The target is a YbjN domain-containing protein from Pseudovibrio.

Target sequence: MLKKLALLVAMVTGFTSAAIANEINANQPESVAKALQDLGYQARMDTDAEGDPVIHSSVSGDRFNIRFYLCEDGEDCEGLQFRAGWDLDDGFDMERINKWNLERLVGKAYLDPESDPFLEMYVTTKGGLNEANFADVVDWWRVVMGEFMVYIQQEGA

Starting binder sequence: KEEEIKEIYKKYPDKNTKKAQKKFAEKNPELYKEMKELLEEKYGEDLDNVDVIGPSYEEFKEILKDVDIKDIDPAELYFYAVYQKLKNN

Modelled complex:
């Protein structure tokens, strides 16, 4: 009993006493929001319908969000998913989605049940991200989201 | 009702709703004009540049709790909730 309590206290004090300056981690959603703001993006903290953190933002005039994944009751999340979707007049073509996925390193695309396209990029933060690492992640998202926005507006022939 | 509200909400915060926004503006030109004015007043941007303005799920539920949502276009309900948040903040 006392050995287990001593371990719990040591783990808690060690975890809480660690200086995590400039570390960006999904288990600290405010660190993600602040880092995003420091890069010049809007970062509005919210809670999704399942009780998990979400950050709302935008780039190039269109919205995206950062969803938090692998959480325990809305806390201690391990990873992030950048996500954006678009409502299109006639939906989008599945063969063009497949072509996008075959030709791209980053940015998984899919169609929802209304045939509207979505783009996602998952990033683990296990072990913590530094500022330069996070900035590169966000820049990858900015580029791929911008390219996808153009791609979905093009006529498929 | 609460399940219907949840399903409506899941559709719109994840999508850029330019088609739905255009339809809302055509049907509700005075409300849409007021929404743009409130966005510019509060955030210094027009509606096209402030895509993250919208209610949380809890706000969405609260705004719609006394609204009869039957036979109303889900997109109209979402933009009504955006308007209510803008007006009351």
């Amino acid at each position: 009993m006392l050995k287990k309590l001593a371990l719990l206290v040591a783990m808690v004090t060690g975890f809480t006493s660690a200086a995590i300056a400039n570390e960006i981690n999904a288990n600290q959603p405010e660190s993600v929001a602040k880092a995003l703001q420091d890069l010049g993006y809007q970062a509005r903290m919210d809670t999704d319908a399942e009780g998990d953190p979400v950050i709302h933002s935008s780039v190039s005039g269109d919205r995206f969000n950062i969803r938090f994944y692998l959480c325990e009751d809305g806390e201690d999340c391990e990873g992030l998913q950048f996500r954006a979707g678009w409502d299109l007049d006639d939906g989008f073509d599945m063969e063009r989605i497949n072509k996008w996925n075959l030709e791209r390193l980053v940015g998984k695309a899919y169609l929802d049940p209304e045939s509207d396209p979505f783009l996602e990029m998952y990033v683990t933060t296990k072990g913590g991200l530094n500022e330069a690492n996070f900035a590169d992640v966000v820049d990858w998202w900015r580029v791929v989201m911008g390219e996808f926005m153009v791609y979905i507006q093009q006529e498929g022939a | 009702k609460e399940e219907e509200i949840k399903e409506i909400y899941k559709k719109y915060p994840d999508k850029n709703t330019k088609k739905a926004q255009k339809k809302f503006a055509e049907k509700n030109p005075e409300l849409y004009k007021e929404m743009k004015e409130l966005l510019e007043e509060k955030y210094g941007e027009d509606l096209d540049n402030v895509d993250v303005i919208g209610p949380s799920y809890e706000e969405f539920k609260e705004i719609l709790k006394d609204v009869d949502i039957k036979d109303i276009d889900p997109a109209e309900l979402y933009f009504y909730a955006v308007y209510q948040k803008l007006k009351n903040n």

All structures and effects on binding described here come from computation, not from experiment.

## Trial 1

What happens when Pro13, in the binder's first helix, changes to Leu?

Result: The variant is predicted to bind far more tightly than the starting design. Proline only grazes target Arg63 and Asn65, whereas the Leu13 backbone hydrogen-bonds to both, perhaps helped by removal of the restrictive ring. Binder Tyr9 also settles against target Asp48 and Ala49, although binder Lys10 loses its salt bridge to target Glu50. This design becomes the template, the running best on which trials are built.

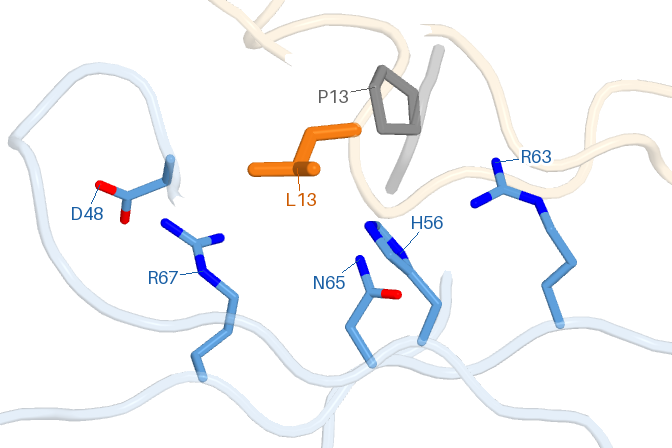
Pro13 to Leu near target Arg63 and Asn65, with the old side chain gray, the new one orange and target residues blue. In every panel, a dashed line is a polar contact in that particular model; the text counts only contacts that most of the models share.

## Trial 2

How does the binder respond to the loop substitution Ile53 to Glu?

Result: Predicted binding is about the same, so the template stays. Isoleucine rests against target Arg44 and His56; glutamate keeps the histidine contact and forms a salt bridge with the arginine. Any gain may be offset by the backbone hydrogen bond lost between binder Tyr12 and target Arg63.

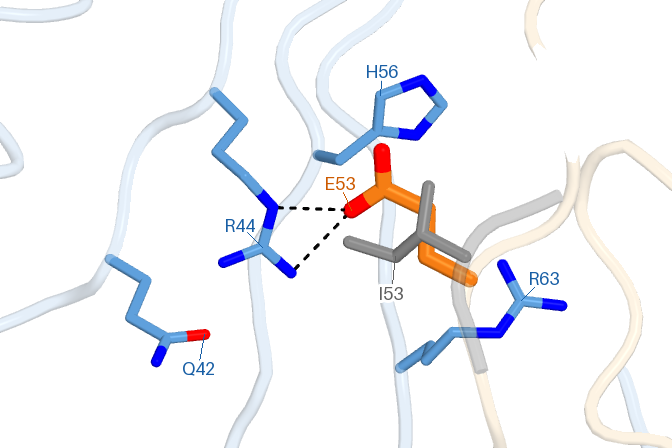
Ile53 to Glu beside target Arg44 and His56.

## Trial 3

What follows from combining Asp14 to Gln, Thr17 to Tyr and Gly54 to Gln in the binder's loops?

Result: The combination underperforms the template in silico and is dropped. Asp14 forms salt bridges with target Arg67 and Arg83 and hydrogen bonds with Asn65 and Gly85, none of which neutral glutamine keeps. Tyr17 gains contact with target Asp87, Gln54 hydrogen-bonds to target Arg63, and the binder shifts position. The lost charge pairing plausibly outweighs these gains.

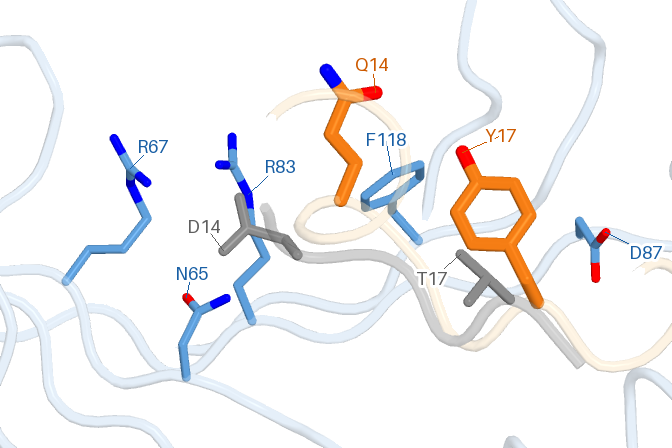
Asp14 to Gln and Thr17 to Tyr, with target Arg67, Arg83 and Asp87.

## Trial 4

What does Asp14 to Pro do on its own in the binder's loop?

Result: It is expected to hurt greatly, and the template is unchanged. No reliable bound arrangement emerges, so the reason must be inferred from aspartate's contacts. Proline has neither a negative charge for target Arg67 and Arg83 nor a backbone NH, and its ring may distort the pairing with target Gly85.

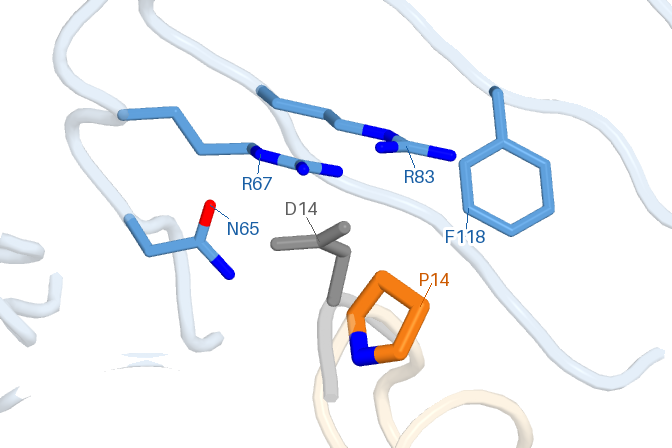
Asp14 to Pro near target Asn65, Arg67 and Arg83.

## Trial 5

One position along the loop, how does Lys15 to Asn fare?

Result: This binder is predicted to bind far more weakly than the template and is set aside. Lysine lies along target Trp86 and Phe118 and forms salt bridges with Asp112, Glu114 and Asp116. The variant cannot be placed with confidence, probably because short, neutral asparagine cannot complement that acidic cluster.

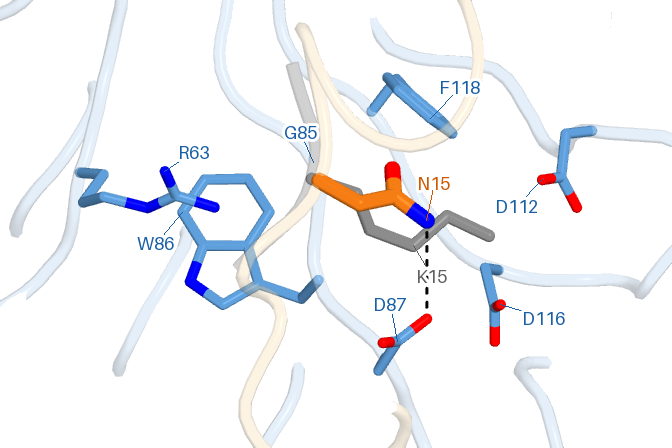
Lys15 to Asn, with target Trp86, Asp112, Asp116 and Phe118.

## Trial 6

What is the effect of Leu13 to Ala in the binder's first helix, with Lys19 to Leu and Ala20 to Met in its second?

Result: The set underperforms by a wide margin in silico and is not kept. Ala13 preserves the backbone bonds to target Arg63 and Asn65. Leu19 touches target Leu88 and Asp89, and Met20 touches target Asp87, but both positions lose their backbone hydrogen bonds to Asp87. Those losses may be the cost, though no substitution is tested alone.

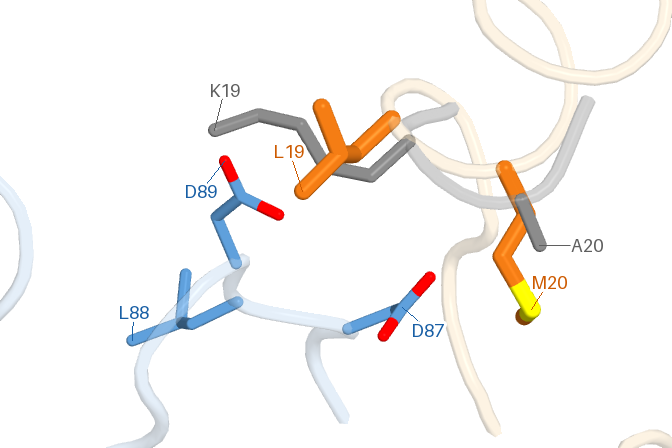
Lys19 to Leu and Ala20 to Met beside target Asp87, Leu88 and Asp89.

## Trial 7

How does the binder fare with Lys19 to Val in the second helix, Ile53 to Thr in a loop and Phe79 to Ile in the fifth helix?

Result: It is predicted to bind more tightly, and all three substitutions enter the template. Val19 keeps lysine's backbone bond to target Asp87 and adds nonpolar contact with target Leu88. Thr53, like isoleucine, lies against target Arg44 and His56, while nearby binder Asp51 gains a backbone bond to target Gly61. Position 79 makes no lasting target contact with either side chain. Both new contacts could contribute, but the credit cannot be divided.

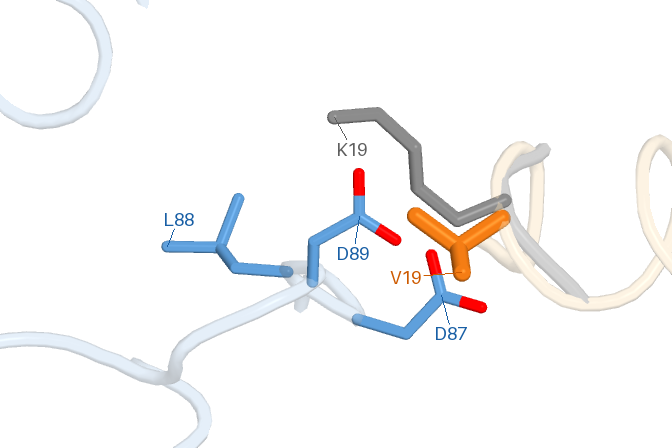
Lys19 to Val beside target Asp87, Leu88 and Asp89.

## Trial 8

What happens with Leu13 to Arg in the binder's first helix?

Result: Much weaker binding is predicted, so leucine stays. The backbone bonds to target Arg63 and Asn65 survive, but the new positive charge sits close to target Arg67 and Arg83. Repulsion from this basic patch is the likely explanation.

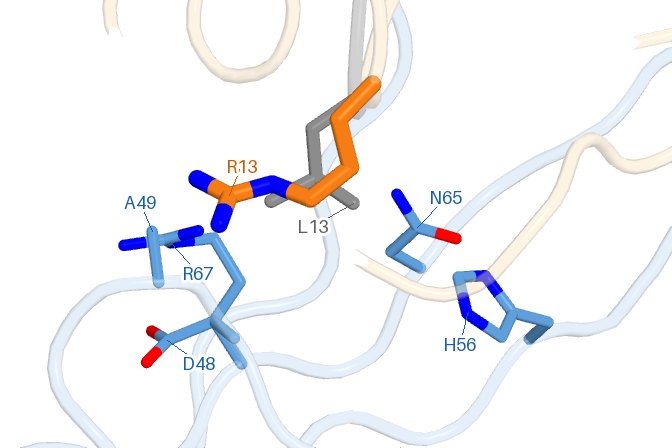
Leu13 to Arg near target His56, Asn65 and Arg67.

## Trial 9

What comes of Tyr9 to His and Lys11 to Asp in the binder's first helix, plus Thr17 to Ile in the following loop?

Result: Together they are expected to hurt severely, and the template stands. His9 loses tyrosine's contacts with target Asp48 and Ala49. Asp11 replaces a salt bridge to target Glu114 with a negative charge near both Glu114 and Asp112, which probably repel it. Ile17, like threonine, only brushes target Asp87, but binder Lys18 loses its backbone bond to that residue.

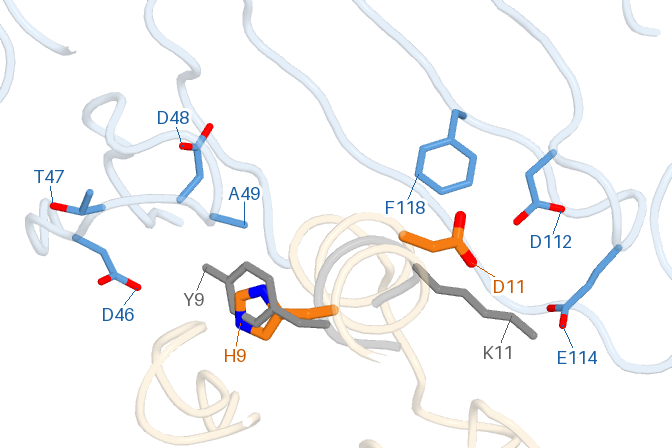
Lys11 to Asp and Tyr9 to His, with target Asp48, Ala49, Asp112 and Glu114.

## Trial 10

How do Lys11 to Ile in the first helix and the loop substitutions Lys15 to Arg and Val50 to Glu affect the binder?

Result: The variant falls far below the template in silico and is discarded. Neither Ile11 nor Glu50 holds a steady target contact. Arg15 still pairs with target Asp112 and Asp116, but target Glu114 loses its salt bridges from both positions 11 and 15. Contact between position 15 and target Trp86 also goes, suggesting that shape may matter there alongside charge.

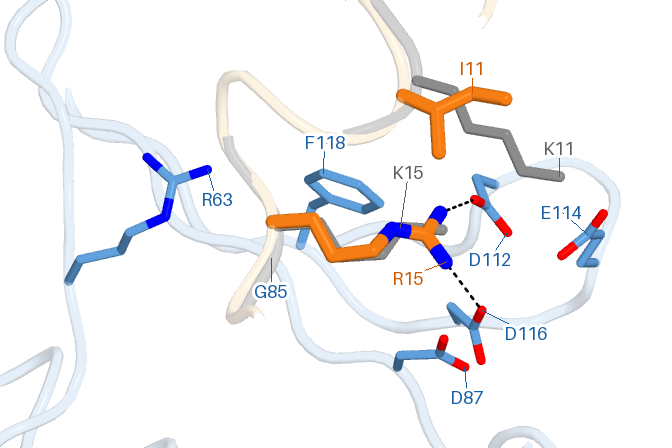
Lys15 to Arg and Lys11 to Ile near target Asp112, Glu114 and Asp116.

## Trial 11

What if the binder takes Lys10 to Ser, Thr17 to Ile and Ala20 to Leu, spanning its first two helices?

Result: It is predicted to bind far more weakly, leaving the template in place. Positions 10 and 17 have little target contact before or after. Leu20 presses against target Asp87, while the backbone bonds from binder positions 18, 19 and 20 to that aspartate all vanish. As with methionine earlier, extra bulk at position 20 may push the aspartate away from the start of the helix.

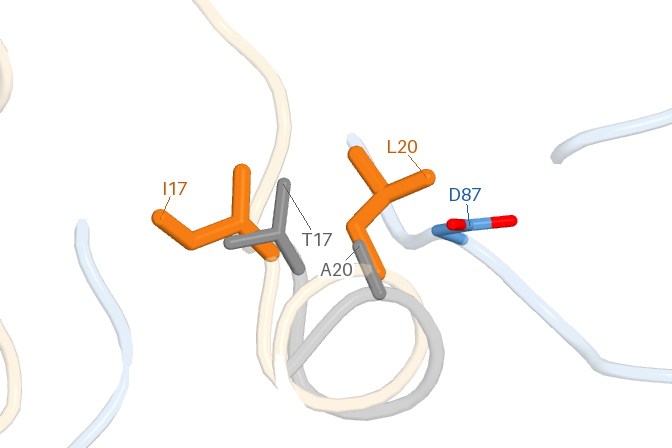
Ala20 to Leu and Thr17 to Ile around target Asp87.

## Trial 12

What is the outcome of Tyr12 to Phe in the binder's first helix, with Asp14 to Tyr and Lys15 to Ser in the loop?

Result: These substitutions are expected to hurt greatly and are not adopted. No dependable model of the complex emerges. Tyr12 bonds to target Arg63 through its backbone, which phenylalanine could also do. The likelier cause is removal of the two loop charges that match the target's basic and acidic patches.

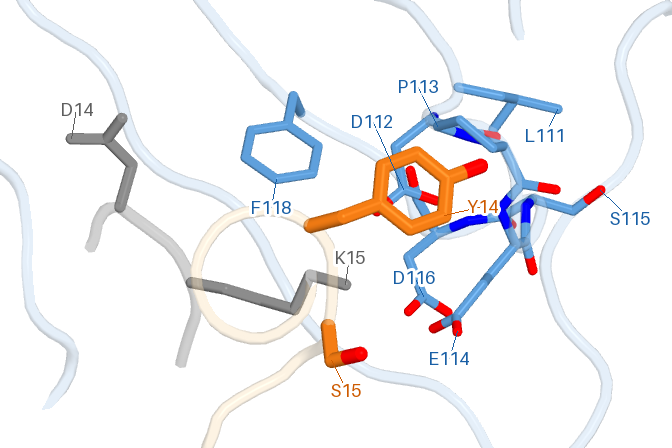
Lys15 to Ser and Asp14 to Tyr, laid onto the template's pose near target Asp112, Glu114, Asp116 and Phe118.

## Trial 13

How does the single loop substitution Asn16 to Glu affect the binder?

Result: It underperforms heavily in silico, so asparagine remains. The Asn16 side chain hydrogen-bonds to the backbone of target Arg63 and Gly85. Glutamate loses both bonds and reaches the backbone of target Asp87 instead, while binder Lys18 loses its links to target Asp62 and Asp87. An amide can both donate and accept hydrogen bonds, a role that a carboxylate probably cannot fill here.

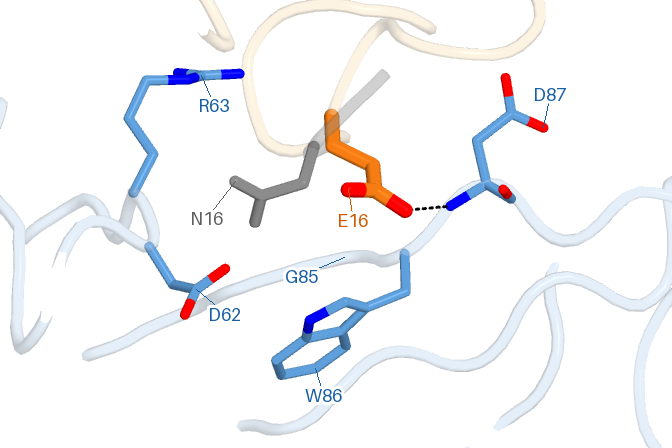
Asn16 to Glu among target Asp62, Arg63, Gly85 and Asp87.

## Trial 14

What do Asp14 to Leu, Lys15 to Val and Ser56 to Ile, all in binder loops, do together?

Result: Predicted binding is far weaker, and the template is retained. Ser56 only skims target Asp46, but the other two positions supply salt bridges that nonpolar side chains cannot form. That loss may be why the variant has no trustworthy placement on the target.

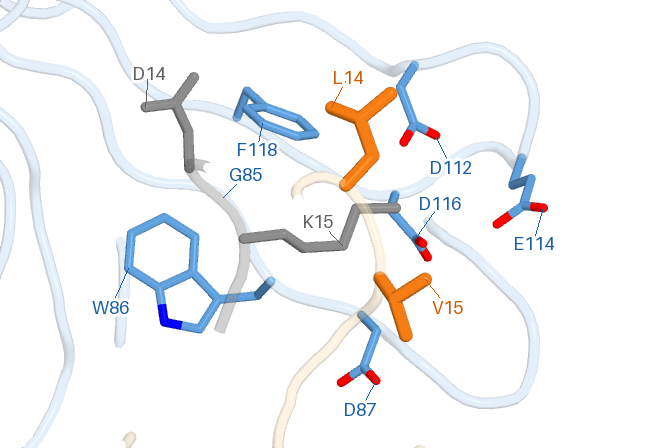
Asp14 to Leu and Lys15 to Val, laid onto the template's pose near target Gly85, Asp112, Glu114 and Asp116.

## Trial 15

How does the binder fare with Asp14 to Asn and Asn16 to Val in the loop, and Ala20 to Val in the second helix?

Result: The trio is expected to hurt substantially and is left out. Its bound structure is too uncertain to show contacts. Presumably Asn14 lacks the charge for target Arg67 and Arg83, Val16 lacks the amide for the target backbone, and Val20 may crowd target Asp87.

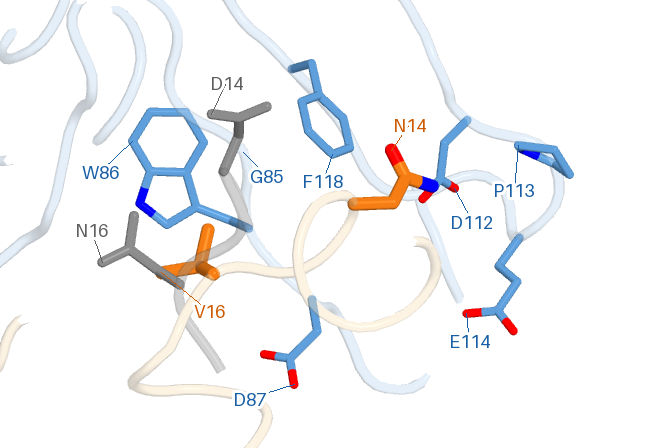
Asp14 to Asn and Asn16 to Val, laid onto the template's pose near target Gly85, Trp86 and Asp87.

## Trial 16

What follows from Asp14 to Thr and Asn16 to Ala in the binder's loop, with Val19 to Pro in its second helix?

Result: The variant greatly underperforms the template in silico and is not carried forward. No convincing complex is predicted. Thr14 and Ala16 remove the loop's carboxylate and amide, and proline lacks the backbone NH that Val19 probably offers target Asp87. Any of these losses could contribute.

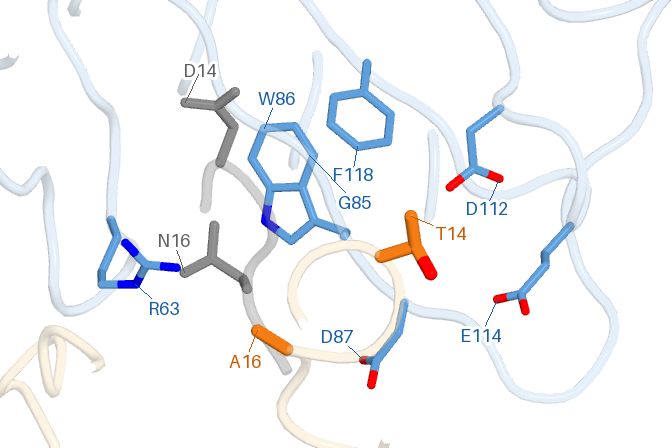
Asp14 to Thr and Asn16 to Ala, laid onto the template's pose near target Arg63, Gly85 and Asp87.

## What the predictions favor

The best design comes from trial 7. It carries Pro13 to Leu, Lys19 to Val, Ile53 to Thr and Phe79 to Ile, and is predicted to bind far more tightly than the starting design.

Final binder sequence: KEEEIKEIYKKYLDKNTKVAQKKFAEKNPELYKEMKELLEEKYGEDLDNVDVTGPSYEEFKEILKDVDIKDIDPAELYIYAVYQKLKNN

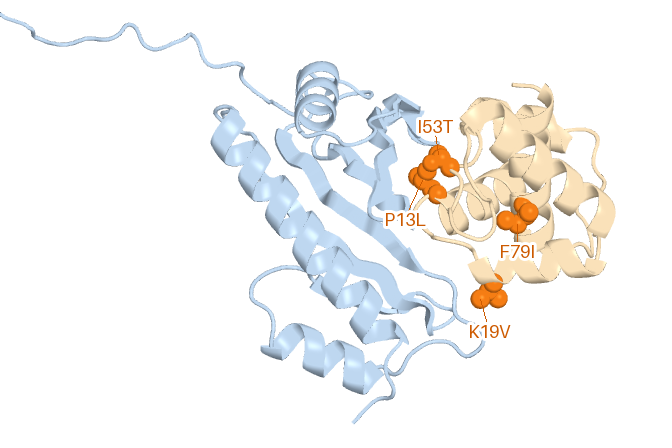
The final complex, with the target pale blue, the binder pale orange and side chains that differ from the start as orange spheres.

The predictions favor a polar binder loop that hydrogen-bonds to the target's strands and matches their charges. Single substitutions support three residues at its center: acidic Asp14 for target Arg67 and Arg83, long, basic Lys15 for target Asp112, Glu114 and Asp116, and the Asn16 amide for the backbone of target Arg63 and Gly85. Just before the loop, uncharged Leu13 is strongly preferred to proline or arginine.

Combined substitutions give less certain support to binder Tyr9 against target Asp48 and Ala49, and to positive Lys11 near target Glu114. They also favor nonpolar Val19 beside target Leu88 and a small Ala20, with both backbones bonded to target Asp87. Binder position 53 appears tolerant.

The predictions disfavor positive charge at binder position 13, negative charge at 11 or 16, bulk at 20, and trading the central loop's salt bridges and hydrogen bonds for nonpolar side chains.